The target is a putative transcriptional regulatory protein from Eubacteriales, possibly a single domain of it.

Target sequence: MFSEYQRVNGIFHGMYLLALKQEDLKMAHLLVDKQVELVKCFEMGKYYEAASRLELAKIEKEEDQVIALMKEMLAGVSLINSFYESPLYRHMEFKKPGEKFFEELRKNLLKCFRDEETYGFLKSRLEEIQ

Starting minibinder: SELEKFGKQVFQSLSPVAQDLQKYAPELSPETKEKILKVLIELIELVAKFFPDEFKELFKEFKKMLEELYKKSKQ

Backbone model:
Amino acid sequence: MFSEYQRVNGIFHGMYLLALKQEDLKMAHLLVDKQVELVKCFEMGKYYEAASRLELAKIEKEEDQVIALMKEMLAGVSLINSFYESPLYRHMEFKKPGEKFFEELRKNLLKCFRDEETYGFLKSRLEEIQ
Amino acid sequence: SELEKFGKQVFQSLSPVAQDLQKYAPELSPETKEKILKVLIELIELVAKFFPDEFKELFKEFKKMLEELYKKSKQ
């Protein structure tokens, strides 16, 4: 079931990019909502739900939403591989990364969120994410 | 056109999804099947809004296949 998720998610993402290119923000929002529904029905977890919403919220400079999504992603980093525990994927074999892997991933994510060119519009509100 | 190229890529991506859903449909709970099929049907409806009428037959064929999977899941 994971390959099916990846293909369908790729289609929604491609249509989302097309909607942005056409400046159709209503359609872009609809497509993001459908990507979140896809993430939920394939049981990918809260990190992926938040990640699906982040770019559009950033483009529209929705400060409260961006901060909330960043916090949700940072809180969910250690669970990014938890979707393998879903019955949808129970026959798949996986190895759990060590805690240092998730610590480094979280550190890199924080570094990305503190990029002045990308997220400078948040100003001092970036102190709300740790 | 670039839009026609993307539409063909969408169809080529959906064929493997339908094939894999047929393989795993007996193993999925009714709730999970319904959620997945709902999202896929909504995707097809959104595809129709972006693409010209020449994709109508592709839309009909894929939707028919998803409906057959849903019927089989109820048996």

Every structure and binding effect described here is computed, and none has been measured.

## Mutant 1: K49Y/F50Y

Both edits sit in the binder's helix 2, where K49 grazes the target's M27 and F50 lies against its M15, L18, A19, M27 and L31. Computed binding is essentially unchanged, so the starting design remains the current lead. Y49 now packs against M27, while Y50 keeps M15, A19 and M27 but loses L18 and L31. A small gain may be cancelling a small loss.

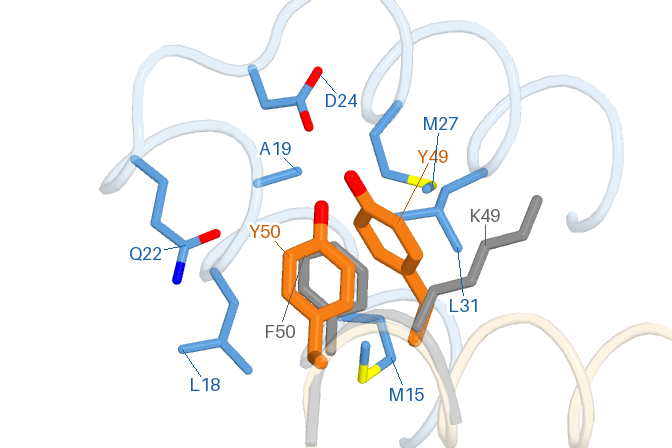
K49Y/F50Y beside target M15, L18, A19, M27 and L31, with old side chains in gray, new ones in orange and target residues in blue. Throughout, dashed lines are the polar contacts of just the one model drawn; the text counts only contacts that most of the models share.

## Mutant 2: S13Q/I36W

The binder's S13, in helix 1, touches the target's I11, and I36, in helix 2, rests on the target's C41 and F42. The pair is predicted to weaken binding and is dropped. The mutant has no reliable placement on the target, so its contacts cannot be read. Tryptophan may fit poorly where isoleucine sat, but the glutamine could also be responsible.

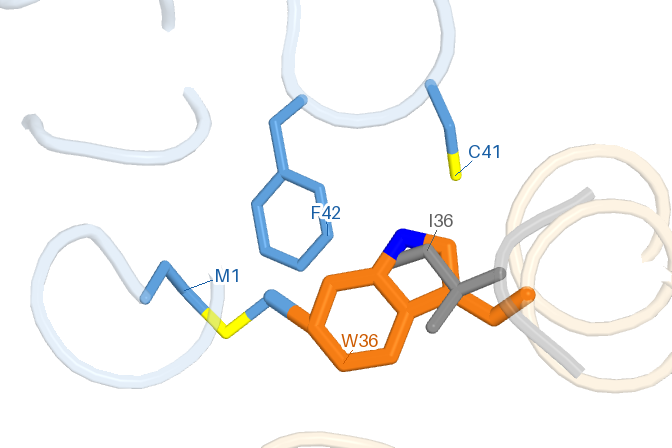
I36W with target M1, C41 and F42.

## Mutant 3: D20Y/I36V

In helix 1, the binder's D20 forms a salt bridge with the target's R7 while pressing against the like-charged E4. I36 again starts on the target's C41 and F42. The predicted effect is negative, and the current lead stays. The docking is too uncertain to interpret, although tyrosine necessarily gives up the salt bridge and valine offers less nonpolar surface than isoleucine.

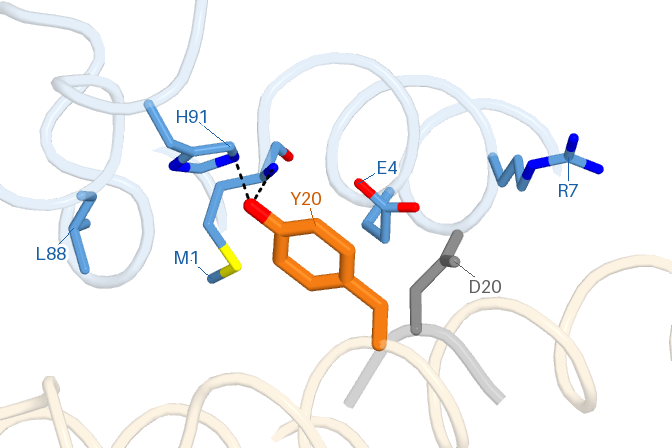
D20Y near target M1, E4, R7, L88 and H91.

## Mutant 4: L14K/E42L

L14, in the binder's helix 1, contacts the target's I11. E42, in helix 2, pairs with the target's K34 and lies close to its E37. Computed binding goes down sharply, and neither edit is kept. No dependable pose emerges. Both edits run against the local chemistry, one putting a charge beside a hydrophobic residue and the other removing a lysine's acidic partner, so either could be costly.

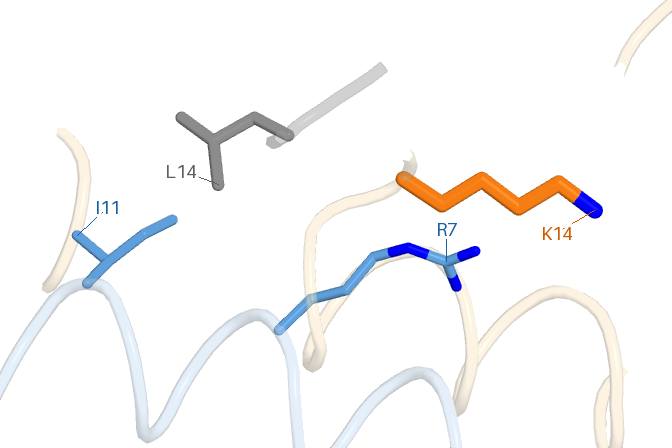
L14K overlaid on the earlier design's pose, with target R7 and I11.

## Mutant 5: K35L/L40M

Within the binder's helix 2, K35 only brushes the target's C41, and L40 sits against its V8. The modelled interface deteriorates, leaving the current lead in place. The mutant does not settle into a trustworthy orientation, and the cause stays open. Methionine is about as large as leucine but unbranched and more flexible, so it may fit V8 less well.

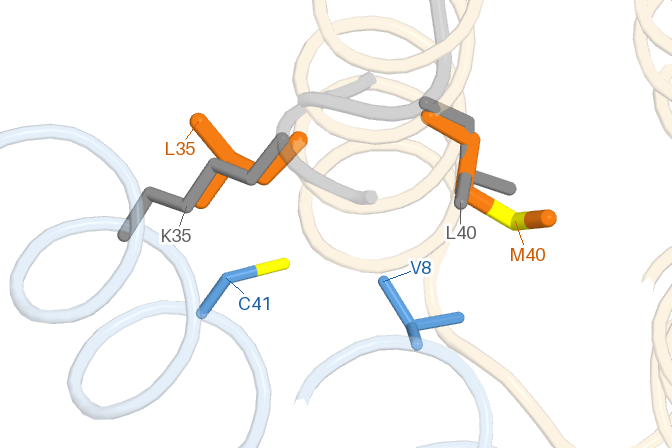
K35L/L40M with target V8 and C41.

## Mutant 6: L40A/E42Q

These edits replace the binder leucine that meets the target's V8 and the glutamate that pairs with its K34. They are predicted to weaken binding greatly and are discarded. Again there is no credible complex to inspect. Alanine would leave space beside V8, and glutamine retains glutamate's shape without its charge, so lost packing and a lost ion pair are both plausible causes.

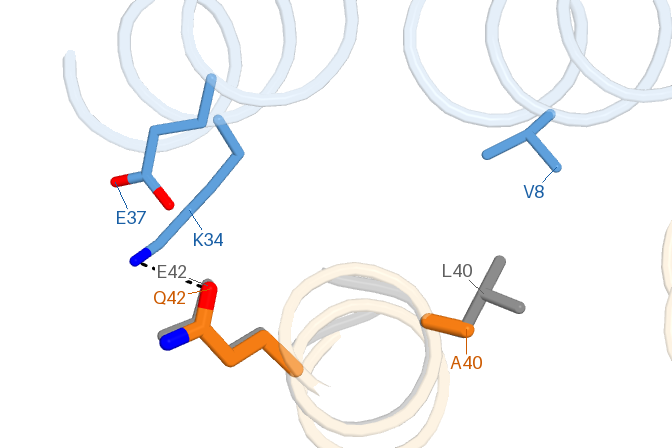
L40A/E42Q with target V8, K34 and E37.

## Mutant 7: L3E/I36R

L3, near the start of the binder's helix 1, makes marginal contact with the target's L18, while I36 covers the target's C41 and F42. The predicted effect is strongly negative, and the starting design is still the current lead. The mutant's position on the target is unresolved. Both edits bring charge to nonpolar neighbours, which probably matters more at the better-packed position 36.

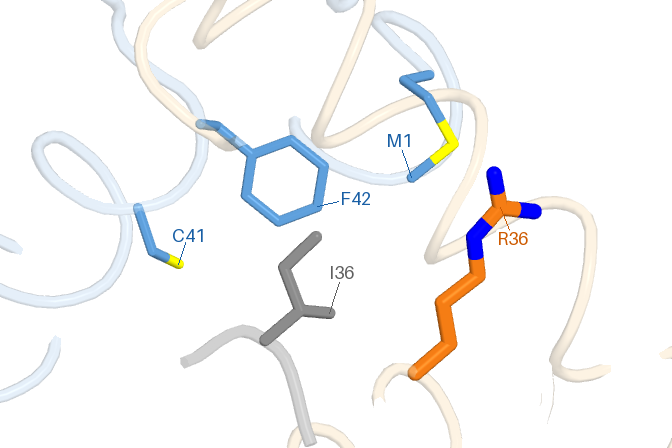
I36R overlaid on the earlier design's pose, with target M1, C41 and F42.

## Mutant 8: S13D/P16I

On the binder's helix 1, S13 lies against the target's I11 and P16 against its R7. The modelled interface improves, and this mutant becomes the current lead. D13 keeps the I11 contact and adds packing and a salt bridge with R7, while I16 rests on R7 as proline did. The ion pair is a likely contributor, and one that the neutral Q13 could not offer. Replacing proline may also steady the helix, so the credit cannot be divided.

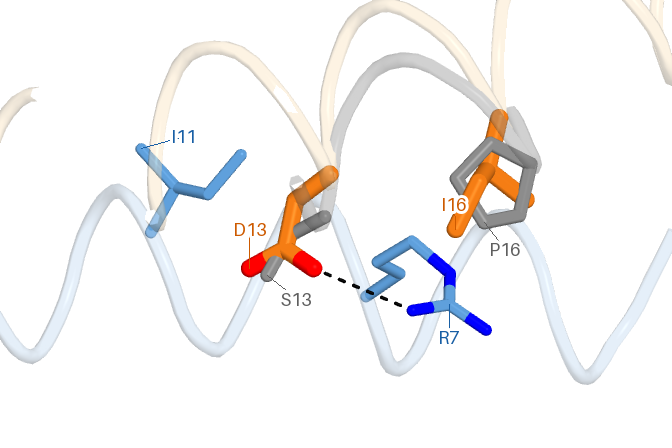
S13D/P16I with target R7 and I11.

## Mutant 9: L21F/L46F

In the current lead, L21 of helix 1 just reaches the target's M1, and L46 of helix 2 nestles among the target's M27, L30, L31 and K34. Computed binding goes down steeply, so both leucines stay. No well-defined binding mode is found. With neighbours on several sides, position 46 may struggle to accommodate a rigid ring, though F21 cannot be cleared of blame.

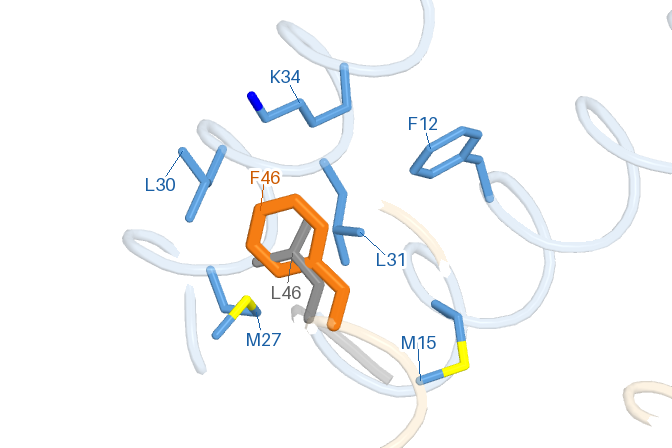
L46F among target F12, M15, M27, L30, L31 and K34.

## Mutant 10: T32V/F50W

The binder's T32, in helix 2, skims the target's C41, E43 and L88, and F50 rests on its M15, L18, A19 and M27. This combination is predicted to weaken binding and is set aside. V32 makes no consistent contact, and W50 loses L18 despite its larger ring. Elsewhere, binder V17 gains target E4 and binder V39 loses target E37. The patch around position 50 may reward shape more than area.

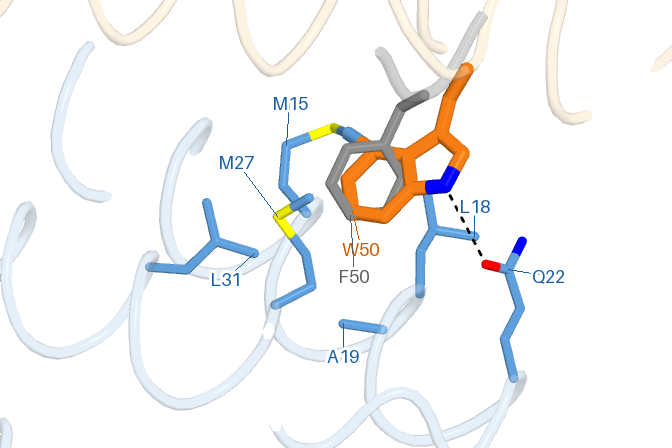
F50W with target M15, L18, A19, Q22, M27 and L31.

## Mutant 11: L3F/L46W

The binder's L3 hardly meets the target's L18, whereas L46 packs against its M27, L30, L31 and K34. The predicted effect is negative, and the current lead is retained. F3 finds no stable partner. W46 keeps leucine's neighbours and adds F12, and binder E2 and K35 form salt bridges with target K21 and E43. However, binder D13, Y24 and V39 lose target I11, M1 and F12, respectively. The bulky ring may shift the whole binder, trading old contacts for new.

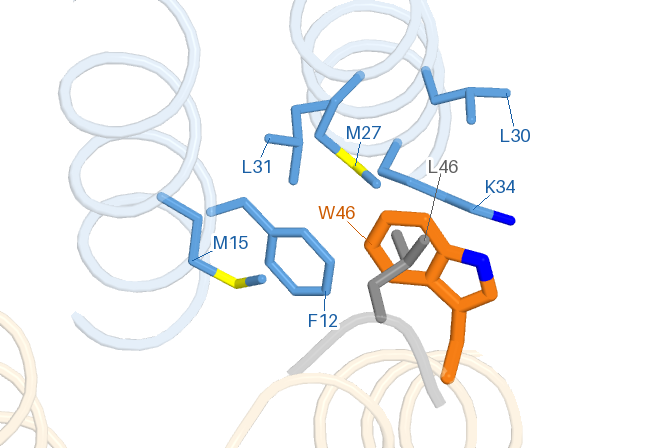
L46W among target F12, M15, M27, L30, L31 and K34.

## Mutant 12: K35M/I36V

Of these neighbours in the binder's helix 2, K35 grazes the target's C41 and I36 contacts both C41 and F42. The modelled interface deteriorates markedly, and the edits are not carried forward. M35 packs against C41, V36 keeps both partners, and binder V17 gains target E4 while binder F50 loses target A19. These modest changes do not explain so large a drop, although I36V also appeared in the unfavorable mutant 3.

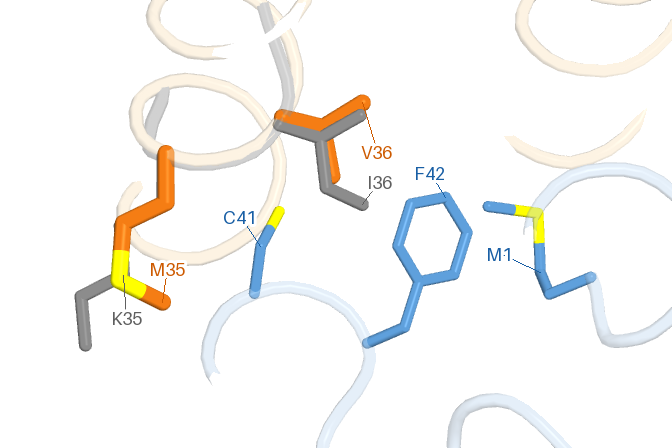
K35M/I36V with target M1, C41 and F42.

## Mutant 13: D20T/V47S

In the current lead, D20 presses against the target's like-charged E4 and no longer bridges to R7. V47, in helix 2, touches the target's M15. Computed binding goes up, making this the current lead. T20 hydrogen-bonds to E4, and S47 has only slight contact with M15. Binder L43 picks up M15 and V17 picks up E4, while D13 and Y24 lose target I11 and M1. Exchanging repulsion for a hydrogen bond is the likeliest benefit. Y20 also removed the charge without a predicted gain, so size may matter too, though its partner edit clouds the comparison.

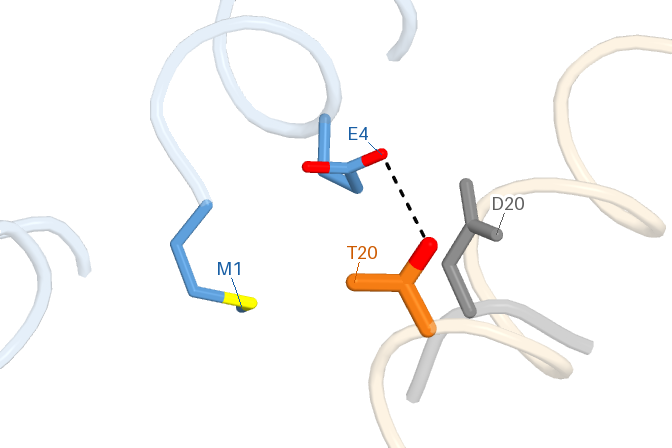
D20T with target M1 and E4.

## Mutant 14: F6P/F50L

F6, in the binder's helix 1, lies across the target's G14, M15 and L18, next to where F50 covers M15, L18, A19, M27 and L31. The predicted effect is large and negative, so the current lead stands. P6 has no lasting target contact, and L50 loses L18 and L31. Binder D13 regains target I11 and L46 regains L31, evidently without compensating. Removing both rings probably uncovers much of this hydrophobic patch, and proline may also disturb the helix.

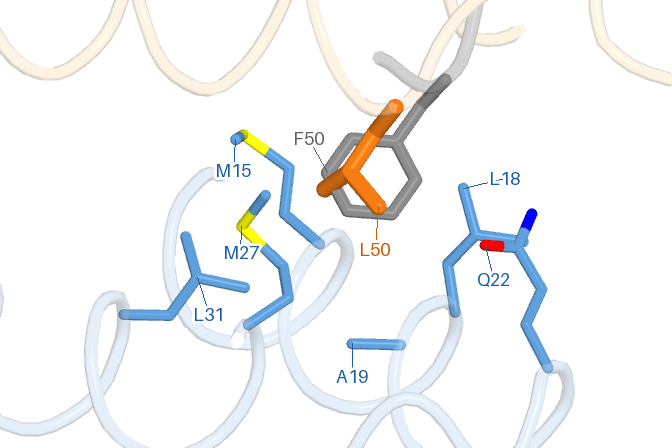
F50L with target M15, L18, A19, Q22, M27 and L31.

## Mutant 15: I16Y/E42Y

The binder's I16 rests on the target's R7, and E42 forms its salt bridge with the target's K34, near E37. Computed binding goes down, and the mutant is left behind. Y16 keeps R7 and adds packing and a hydrogen bond with E4, while Y42 merely leans on K34. Binder K35 gains target C41, and binder L46 exchanges target L30 for L31. The lost ion pair probably outweighs the additions, consistent with the mutants carrying L42 and Q42.

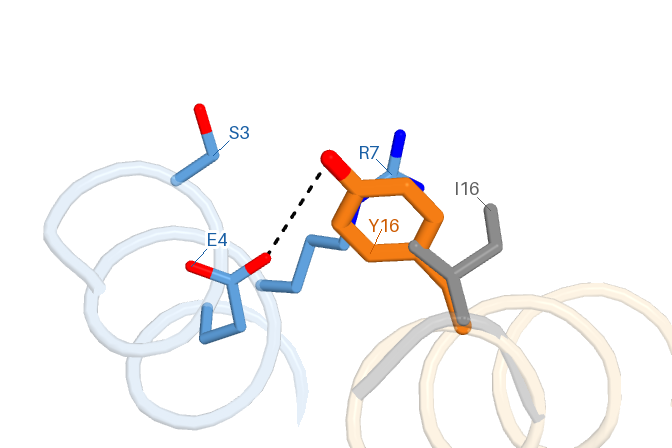
I16Y with target S3, E4 and R7.

## Mutant 16: E27H/F50H

E27, at the end of the binder's helix 1, hydrogen-bonds to the target's loop residue H91, and F50 spans the target's M15, L18, A19, M27 and L31. The modelled interface deteriorates severely, and neither histidine is kept. H27 loses the hydrogen bond and only brushes target R90. H50 retains just M15, though binder D13 recovers target I11. A small polar ring is probably a poor match for this nonpolar surface, and the lost bond may add to the cost.

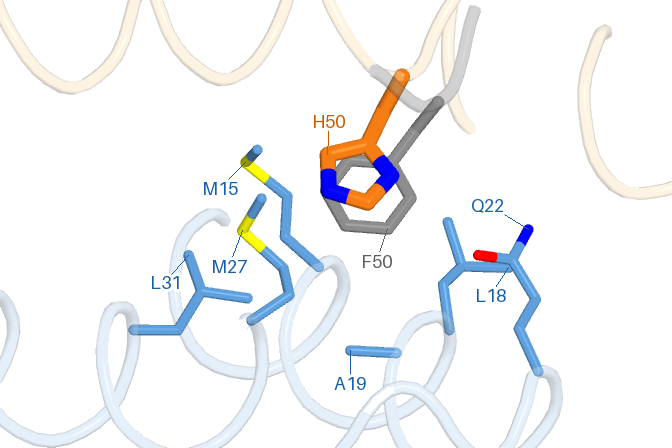
F50H with target M15, L18, A19, Q22, M27 and L31.

## Mutant 17: T20N/V39L

The binder's T20 hydrogen-bonds to the target's E4, and V39, in helix 2, contacts its F12, L38 and C41. The edits are predicted to strengthen binding, and the mutant becomes the current lead. N20 preserves the bond to E4. L39 keeps L38 and C41 and exchanges F12 for E37, while binder Y24 and L28 both gain target M1. Leucine's longer reach may seat the binder better, but asparagine could contribute as well.

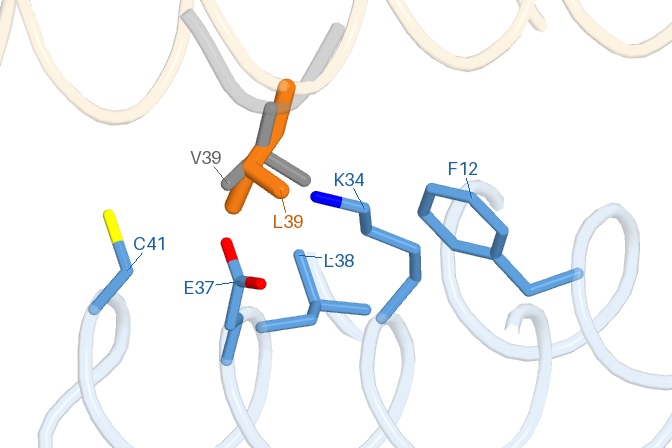
V39L with target F12, K34, E37, L38 and C41.

## What the target wants

The best design is mutant 17, which carries S13D/P16I/D20N/V39L/V47S. Its predicted binding is far stronger than that of the start, and its interface is modelled with confidence.

Final sequence: SELEKFGKQVFQDLSIVAQNLQKYAPELSPETKEKILKLLIELIELSAKFFPDEFKELFKEFKKMLEELYKKSKQ

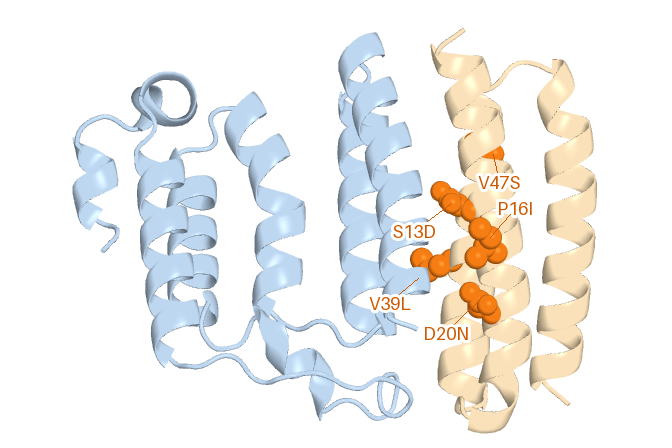
The whole final complex, with the target in pale blue, the binder in pale orange and side chains that differ from the start as orange spheres.

The predictions favor a hydrophobic centre with well-matched polar groups around it. Binder F6 and F50 cover the target's M15 and L18, with F50 extending to A19, Q22, M27 and L31. Phenylalanine appears to suit position 50 best: tyrosine is tolerated alongside K49Y, while mutants with tryptophan, leucine or histidine fare worse. Binder V10, L14 and L43 gather around target I11, and V17 and L40 meet V8. I36 and L39 cover the target's L38, C41 and F42 between them, and L46 meets M27. Medium-sized aliphatic side chains are favored across these sites.

Among the polar positions, the predictions favor an acid at binder position 13 for the target's R7, with isoleucine at 16 alongside, and a glutamate at 42 for the target's K34. Position 20 seems best served by a small, neutral hydrogen-bond donor facing the target's E4.

They argue against charge at binder positions 14 and 36, aromatic bulk at 36 and 46, shortening I36 or L40, proline in place of F6, and neutralizing E42. Because every edit is tested with a partner, these single-position preferences remain inferences.